Interviewer: The design is a nanobody against a bacterial MafI family immunity protein.

The target sequence is MEIITKDILARKILDYLHHQLTIEQLVGWAEQAMIDGEYEEDAFDVISDIVARIGLADVRAFGLLWADCEKHLKNLGYEISIESRTGS

The starting nanobody is QVQLVESGGALVQPGGSLRLSCAASGFTISSYLMSWYRQAPGKEREWVAAIFKSGGRTSYEDSVKGRFTISRDDARNTVYLQMNSLKPEDTAVYYCARHEKVGGDVETYWGQGTQVTVSS

A model of the two together, with the target as the first chain:
């Protein structure tokens, strides 16, 4: 029984942004988290709100936009920026 | 047999209030994630609010946050949606839903819906 923290949720969103999760995998994870998940108590409201938006608001058809992910990560205490680098 | 029966839909003026009820039978609502969805004519069904089994906490779609409240009464096995400050864009058939993990997938059971119409 895994406790879902702000960091765990942020990692899932980051993994999606880095193509380590597909939208289907992210949505499936969020659906399971809504049903069986336990959340860290002092962040329950922010975690449950984001998990519900990902799992219940049918984002499979449209995906999560970068702006949506930035908003979620900001609410979890993260900031993101896009950097580009010359490949090695 | 699992059954969800919504009621309380009506015609109301903008700014009005309604409370929808979802009477559940065949299962105990406190053991499940329960939610409200709505579907306006010609649109896809959209999520409105959820009440989690753990601690009874709630989450809302942005356009209804602060105006709608989902709650439950375990003794009556009923989920409610209190809708205040209603707007014409809230016009829809409102559905109660139960979400359940089945065989590694999520299954959603839907009620029949109740019509809410907001018009002057």

With each chain numbered sequentially, not by an antibody scheme, how does it sit?

Designer: All structures and binding outcomes here are computed, with no experimental test. The binder's CDR3 lies against target Ile35, while binder Leu33 and Phe52 meet target Met34. In CDR2, Arg57 pairs with target Asp45, and Ser59 hydrogen-bonds to target Asp49. Framework Trp47 rests on target Ala52, Leu56 and Ala57, and framework Asp62 forms salt bridges with target Arg53 and Lys71.

Interviewer: If I29V+E100G were the only difference in the binder, would binding remain the same?

Designer: No, it is predicted to increase, making this the incumbent, the design that later mutations build on. CDR1 position 29 has no lasting target contact either way, and CDR3 position 100 only grazes target Ile35 before and after. The contacts do not explain the gain.

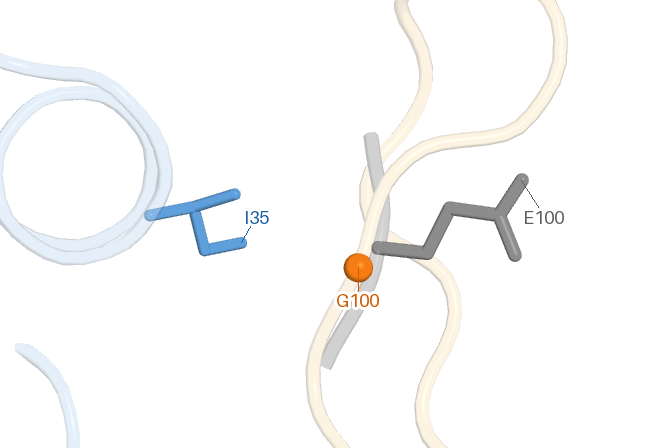
E100G beside target Ile35, with the old side chain gray, the new one orange and target residues blue. In every panel, a dashed line is a polar contact in that particular model; only those that persist from model to model count as bonds in the text.

Interviewer: Does L33T+G100N hurt binding?

Designer: Yes, predicted binding falls, so the incumbent stays. In CDR1, threonine keeps leucine's contact with target Met34 and adds a hydrogen bond to its backbone. Binder Asn100 still just brushes target Ile35. An extra hydrogen bond does not guarantee a better design.

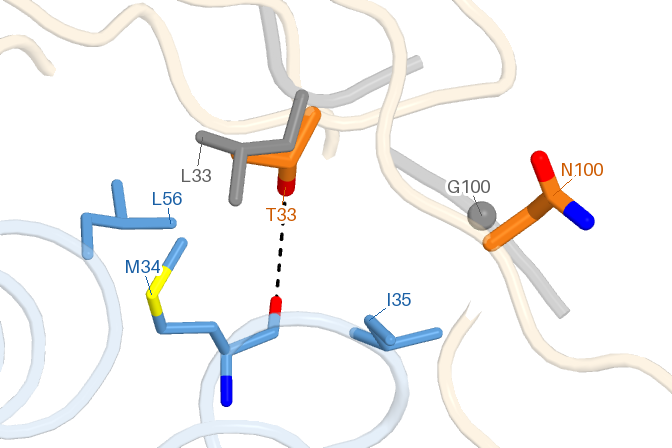
L33T+G100N with target Met34, Ile35 and Leu56.

Interviewer: What is the expected outcome of L33T+G104E?

Designer: Binding is likely much impaired, and the pair is dropped. Binder Leu33 rests on target Met34, and Gly104 in CDR3 skims target Gln32. The variant has no reliable placement, so its contacts are unknown. Glutamate may restrict a loop that needs glycine's flexibility, but that is an inference.

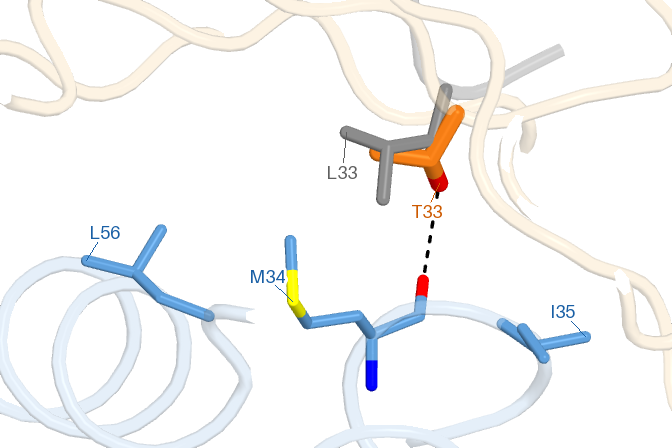
L33T with target Met34, Ile35 and Leu56.

Interviewer: After A50M+V106P, how well does the nanobody bind?

Designer: Probably far less well, so neither is kept. Binder Ala50 sits at the edge of target Leu56, and binder Val106 lies against target Glu31 and Ile35. Methionine could crowd CDR2 and proline could distort CDR3, but no convincing complex emerges to show either.

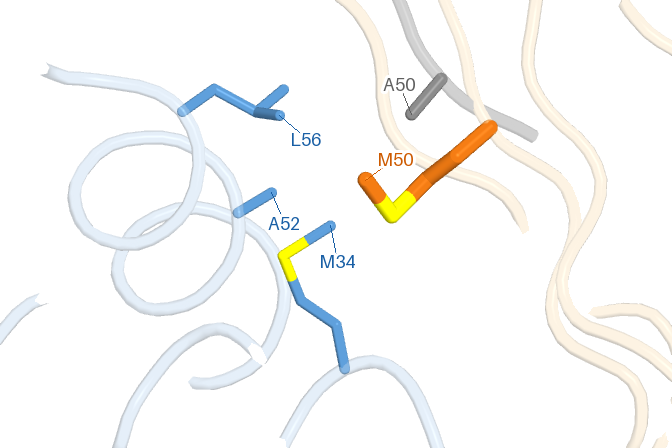
A50M with target Met34, Ala52 and Leu56.

Interviewer: Is R57L+S59Y+G100P stronger or weaker than the incumbent?

Designer: Much weaker in the prediction, and it is set aside. Leucine cannot make binder Arg57's salt bridge to target Asp45, tyrosine is far larger than the serine meeting target Asp49, and proline stiffens CDR3. With the variant's position uncertain, none can be singled out.

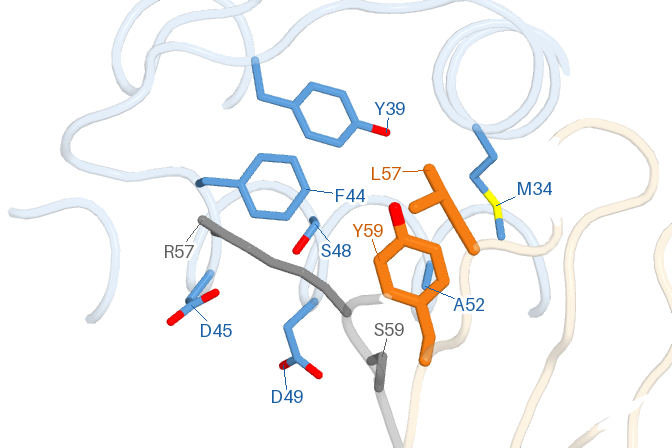
R57L+S59Y with target residues including Phe44, Asp45 and Asp49.

Interviewer: Would binding stay the same with just R57W+S59N?

Designer: No, it is expected to decrease, and the incumbent holds. Tryptophan still touches target Phe44 but loses the salt bridge to target Asp45. Asparagine stays against target Asp49 without serine's hydrogen bond. Packing survives while two polar links go, and either loss could matter.

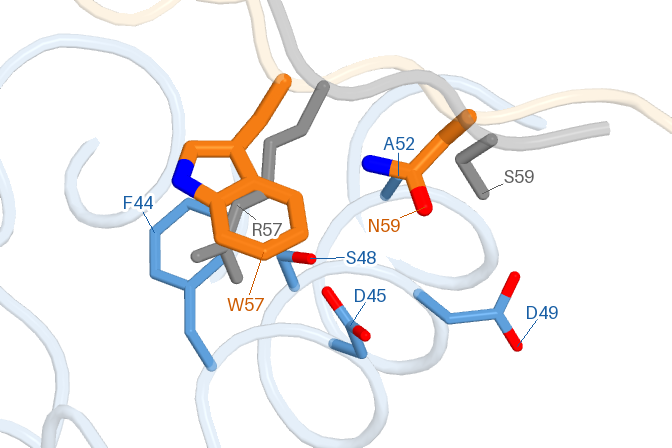
R57W+S59N with target Phe44, Asp45, Ser48, Asp49 and Ala52.

Interviewer: Does F52R+R57F harm binding?

Designer: Yes, the predicted harm is large, so it is discarded. Binder Phe52 covers target Met34, Ser48 and Ala52, a largely nonpolar patch that probably suits a ring better than a charge. The bridge from binder Arg57 to target Asp45 also becomes impossible. No dependable new contacts can be described.

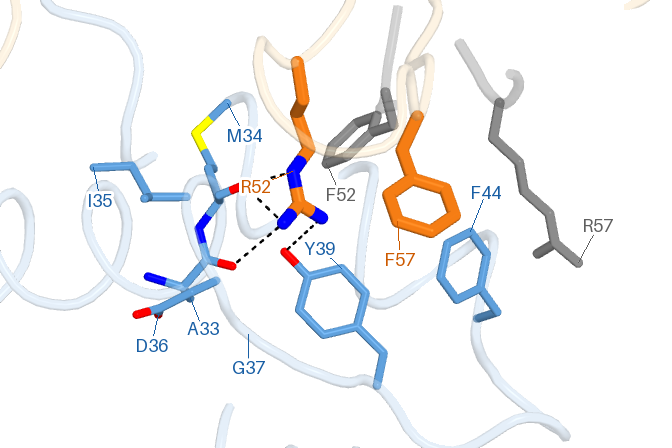
F52R+R57F with target residues including Met34, Tyr39 and Phe44.

Interviewer: Give me the expected outcome of L33Q+S59K+H99D.

Designer: Likely greatly impaired, leaving the incumbent in place. Binder Leu33 and His99 lean on target Met34 and Leu56 respectively, and polar glutamine and charged aspartate may fit those greasy partners poorly. Lysine might seem a match for target Asp49, but the model finds no settled arrangement to support that.

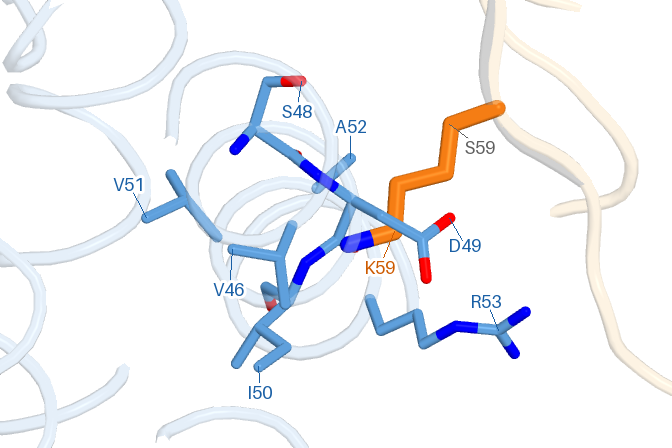
S59K near target Ser48, Asp49 and Arg53, with the variant laid onto the earlier design's pose.

Interviewer: How well does it bind after F52D+S59L?

Designer: Probably less well, so this step is not kept. Aspartate loses the ring's hold on target Met34, Ser48 and Ala52. Leucine touches target Asp49 and Ala52, but gives up serine's hydrogen bond. The added packing apparently does not cover the losses.

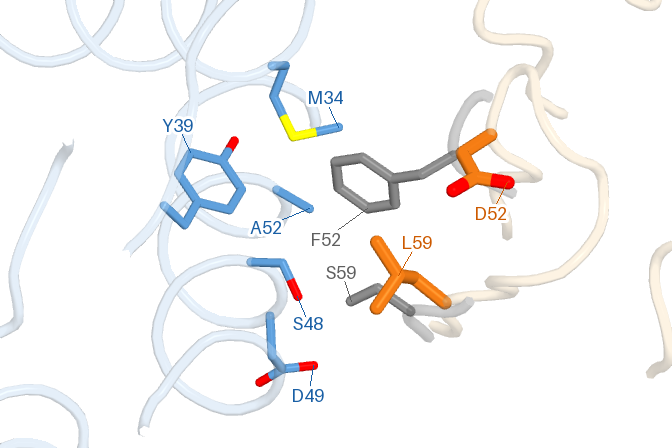
F52D+S59L with target Met34, Tyr39, Ser48, Asp49 and Ala52.

Interviewer: Is S54R+R57A a stronger or weaker binder than the incumbent?

Designer: Stronger, by prediction, and it takes over. In CDR2, Ser54 has no stable partner, whereas Arg54 reaches target Phe44. Binder Ala57 still touches that ring, though the salt bridge to target Asp45 goes, as does framework Tyr37's packing against target Leu56. That bridge therefore looks dispensable, and covering target Phe44 may count for more.

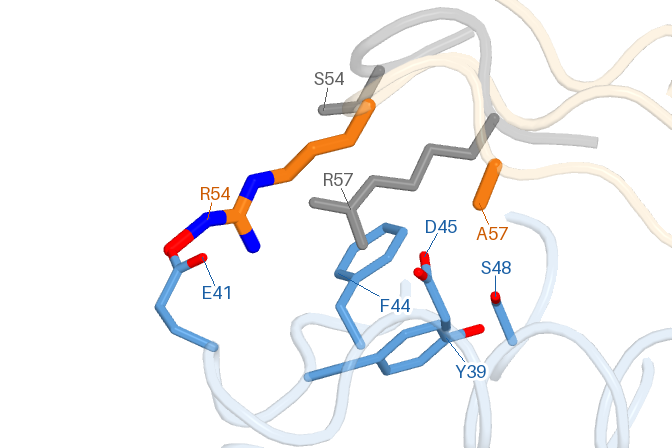
S54R+R57A with target residues including Glu41, Phe44 and Asp45.

Interviewer: If F52M+K101L were the only difference from this incumbent, would binding be unchanged?

Designer: No, modelled binding drops sharply, and both are rejected. Methionine keeps target Met34 and Ser48 but loses the ring's reach to target Tyr39 and Ala52. In CDR3, leucine stays against target Ile35 and Asp36 without lysine's salt bridge to the latter or hydrogen bond to target Gln32. A new backbone hydrogen bond from binder Gly104 to that glutamine does not rescue it.

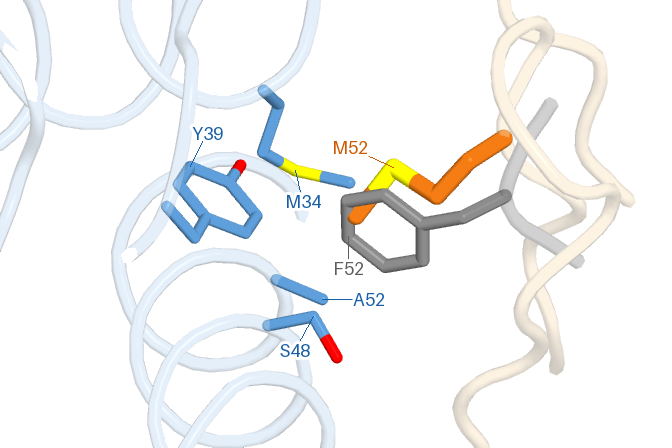
F52M with target Met34, Tyr39, Ser48 and Ala52.

Interviewer: Does A50P+V106G hurt?

Designer: Yes, severely in the prediction, so the incumbent remains. Proline gains contact with target Met34, but glycine gives up valine's packing with target Glu31 and Ile35. The nanobody shifts: binder Tyr37 and Lys53 lose hydrogen bonds to the backbones of target Leu56 and Ile35, and binder Trp47 leaves target Arg53. The disruption spreads well beyond the mutated sites.

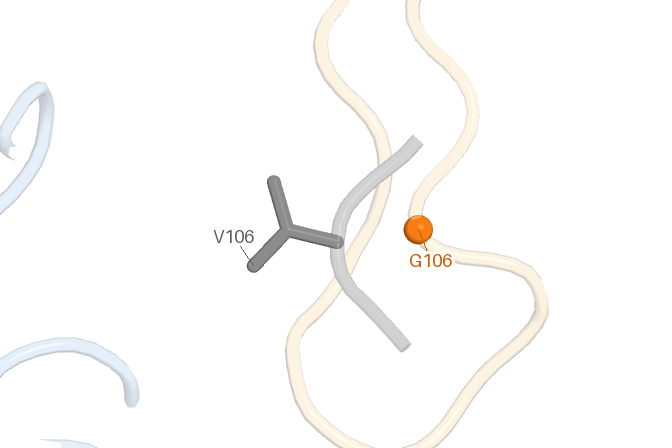
V106G with the old binder laid onto the new pose and no target residue close enough to draw.

Interviewer: What should we expect from L33Y+R54W+S59R?

Designer: Likely far poorer binding, and it is not carried forward. Large side chains replace the binder residues meeting target Met34 and Leu56, target Phe44, and target Asp49. Crowding is plausible, but the complex is too uncertain to show where.

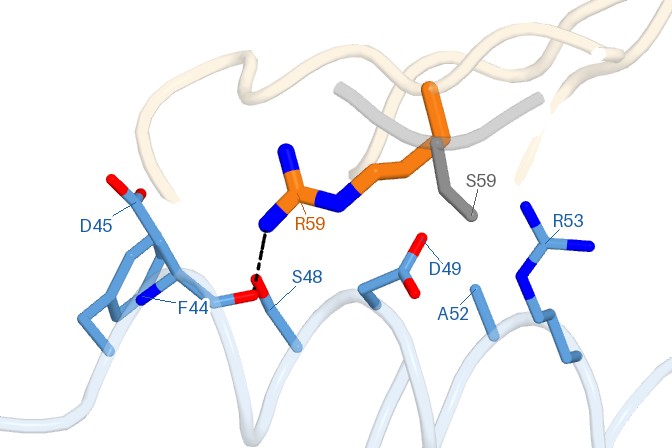
S59R with target residues including Asp45, Asp49 and Arg53.

Interviewer: After F52L+K53Y+G100F+V106W, how well does it bind?

Designer: Probably much less well, so nothing changes. The binder loses its ring over target Met34 and the lysine that hydrogen-bonds to target Ile35's backbone, while CDR3 gains two bulky aromatics near that isoleucine. Without a trustworthy docked structure, the cause stays open.

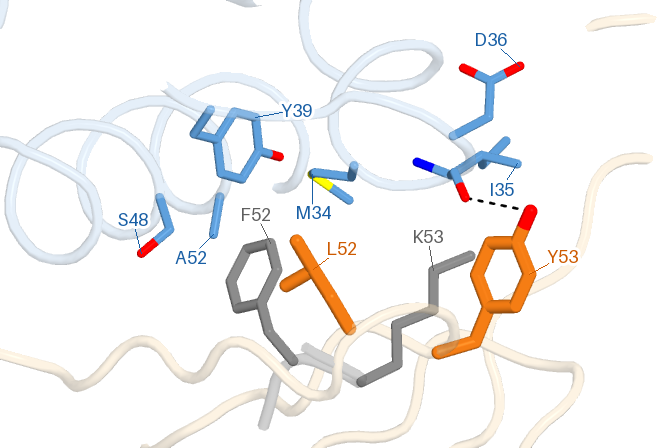
F52L+K53Y with target residues including Met34, Ile35 and Tyr39.

Interviewer: Is L33V+G55R+G56A+D105N stronger or weaker than the incumbent?

Designer: It is predicted to be stronger, and all four are kept. Valine holds target Met34 while releasing target Leu56. In CDR2, Arg55 replaces an unengaged glycine, forming a salt bridge with target Glu41 and lying against target Phe44. Binder positions 56 and 105 have no persistent contacts either way. Arginine's charged tip and long stem suit an acid beside a ring, though this step does not isolate its effect.

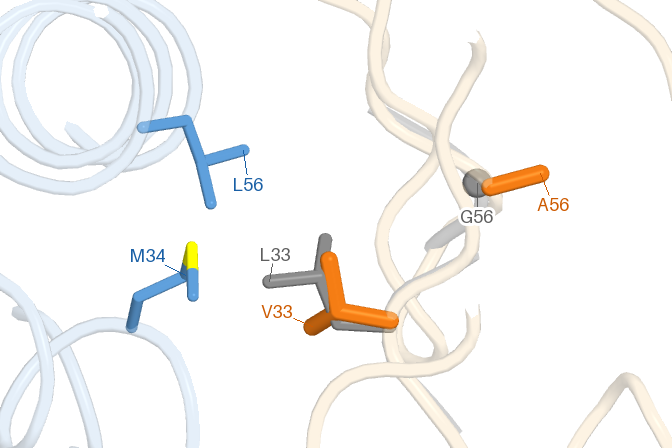
L33V+G56A with target Met34 and Leu56.

Interviewer: Would A50V+R54N+K101G leave binding the same?

Designer: No, computed binding increases, giving a new incumbent in a shifted pose. Binder position 54 leaves target Glu41 and Phe44; as asparagine, it touches target Asp36, hydrogen-bonds to target Gly37's backbone and pairs backbone to backbone with target Met34. Binder Val50 makes only glancing contact, as does binder Gly101, which gives up lysine's links to target Gln32 and Asp36.

Elsewhere, binder Lys53 also pairs with target Met34's backbone, framework Arg45 bridges to target Asp58, and framework Tyr37 moves its hydrogen bond from the backbone of target Leu56 to that of target Ala57. Binder Trp47 and Phe52 lose target Ala57 and Tyr39, respectively. The new polar contacts may outweigh the losses, but the credit belongs to the combination.

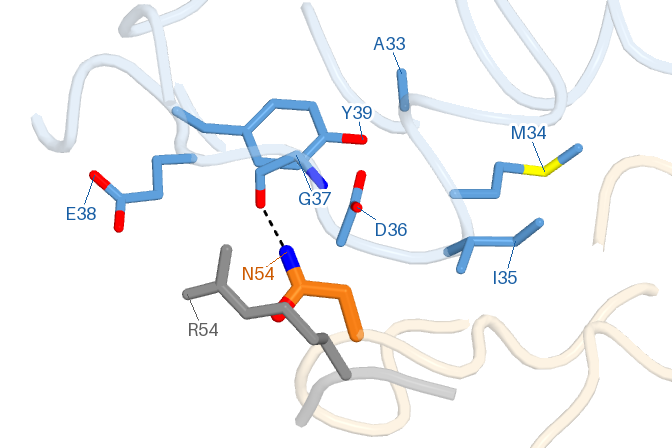
R54N near target Met34, Asp36 and Gly37, with the old binder laid onto the new pose.

Interviewer: Which design comes out best overall?

Designer: This incumbent, carrying I29V+L33V+A50V+S54N+G55R+G56A+R57A+E100G+K101G+D105N. It is predicted to bind far better than the start, with a confidently modelled interface.

Its sequence is QVQLVESGGALVQPGGSLRLSCAASGFTVSSYVMSWYRQAPGKEREWVAVIFKNRAATSYEDSVKGRFTISRDDARNTVYLQMNSLKPEDTAVYYCARHGGVGGNVETYWGQGTQVTVSS

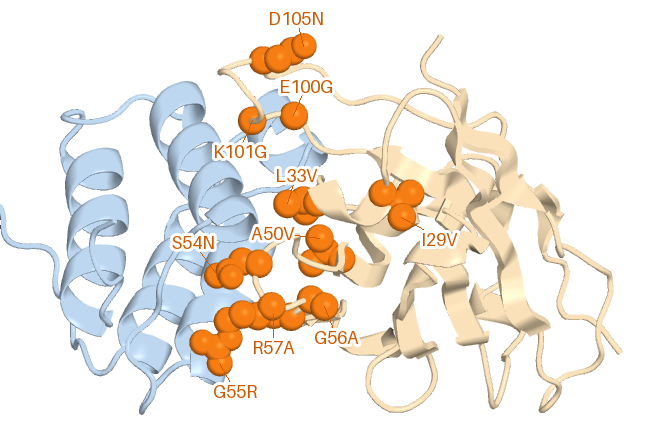
The whole final complex, with the target pale blue, the binder pale orange and side chains that differ from the start as orange spheres.

Interviewer: What does this target want from a binder?

Designer: The predictions favor an interface centered on CDR2. That means aromatic Phe52 over target Met34, Ser48 and Ala52; binder Lys53 and Asn54 bonding to the target backbone; binder Arg55 at target Glu41 and Phe44, with a small binder Ala57 alongside; and binder Ser59 hydrogen-bonding to target Asp49. They also favor an aliphatic binder residue 33 against target Met34. The framework contributes Trp47 for packing, Tyr37 for a hydrogen bond, and Arg45 and Asp62 for complementary charges. In CDR3, glycines are accepted at 100 and 101, while Val106 ends up against target Arg60.

Because the mutations come in groups, the cautions are inferences. Every variant replacing binder Phe52, Ser59 or Val106 fares worse, as does every one adding a proline or an aromatic residue. The predictions favor keeping those three residues and avoiding new rings, prolines in the binding loops, and polar side chains at binder position 33.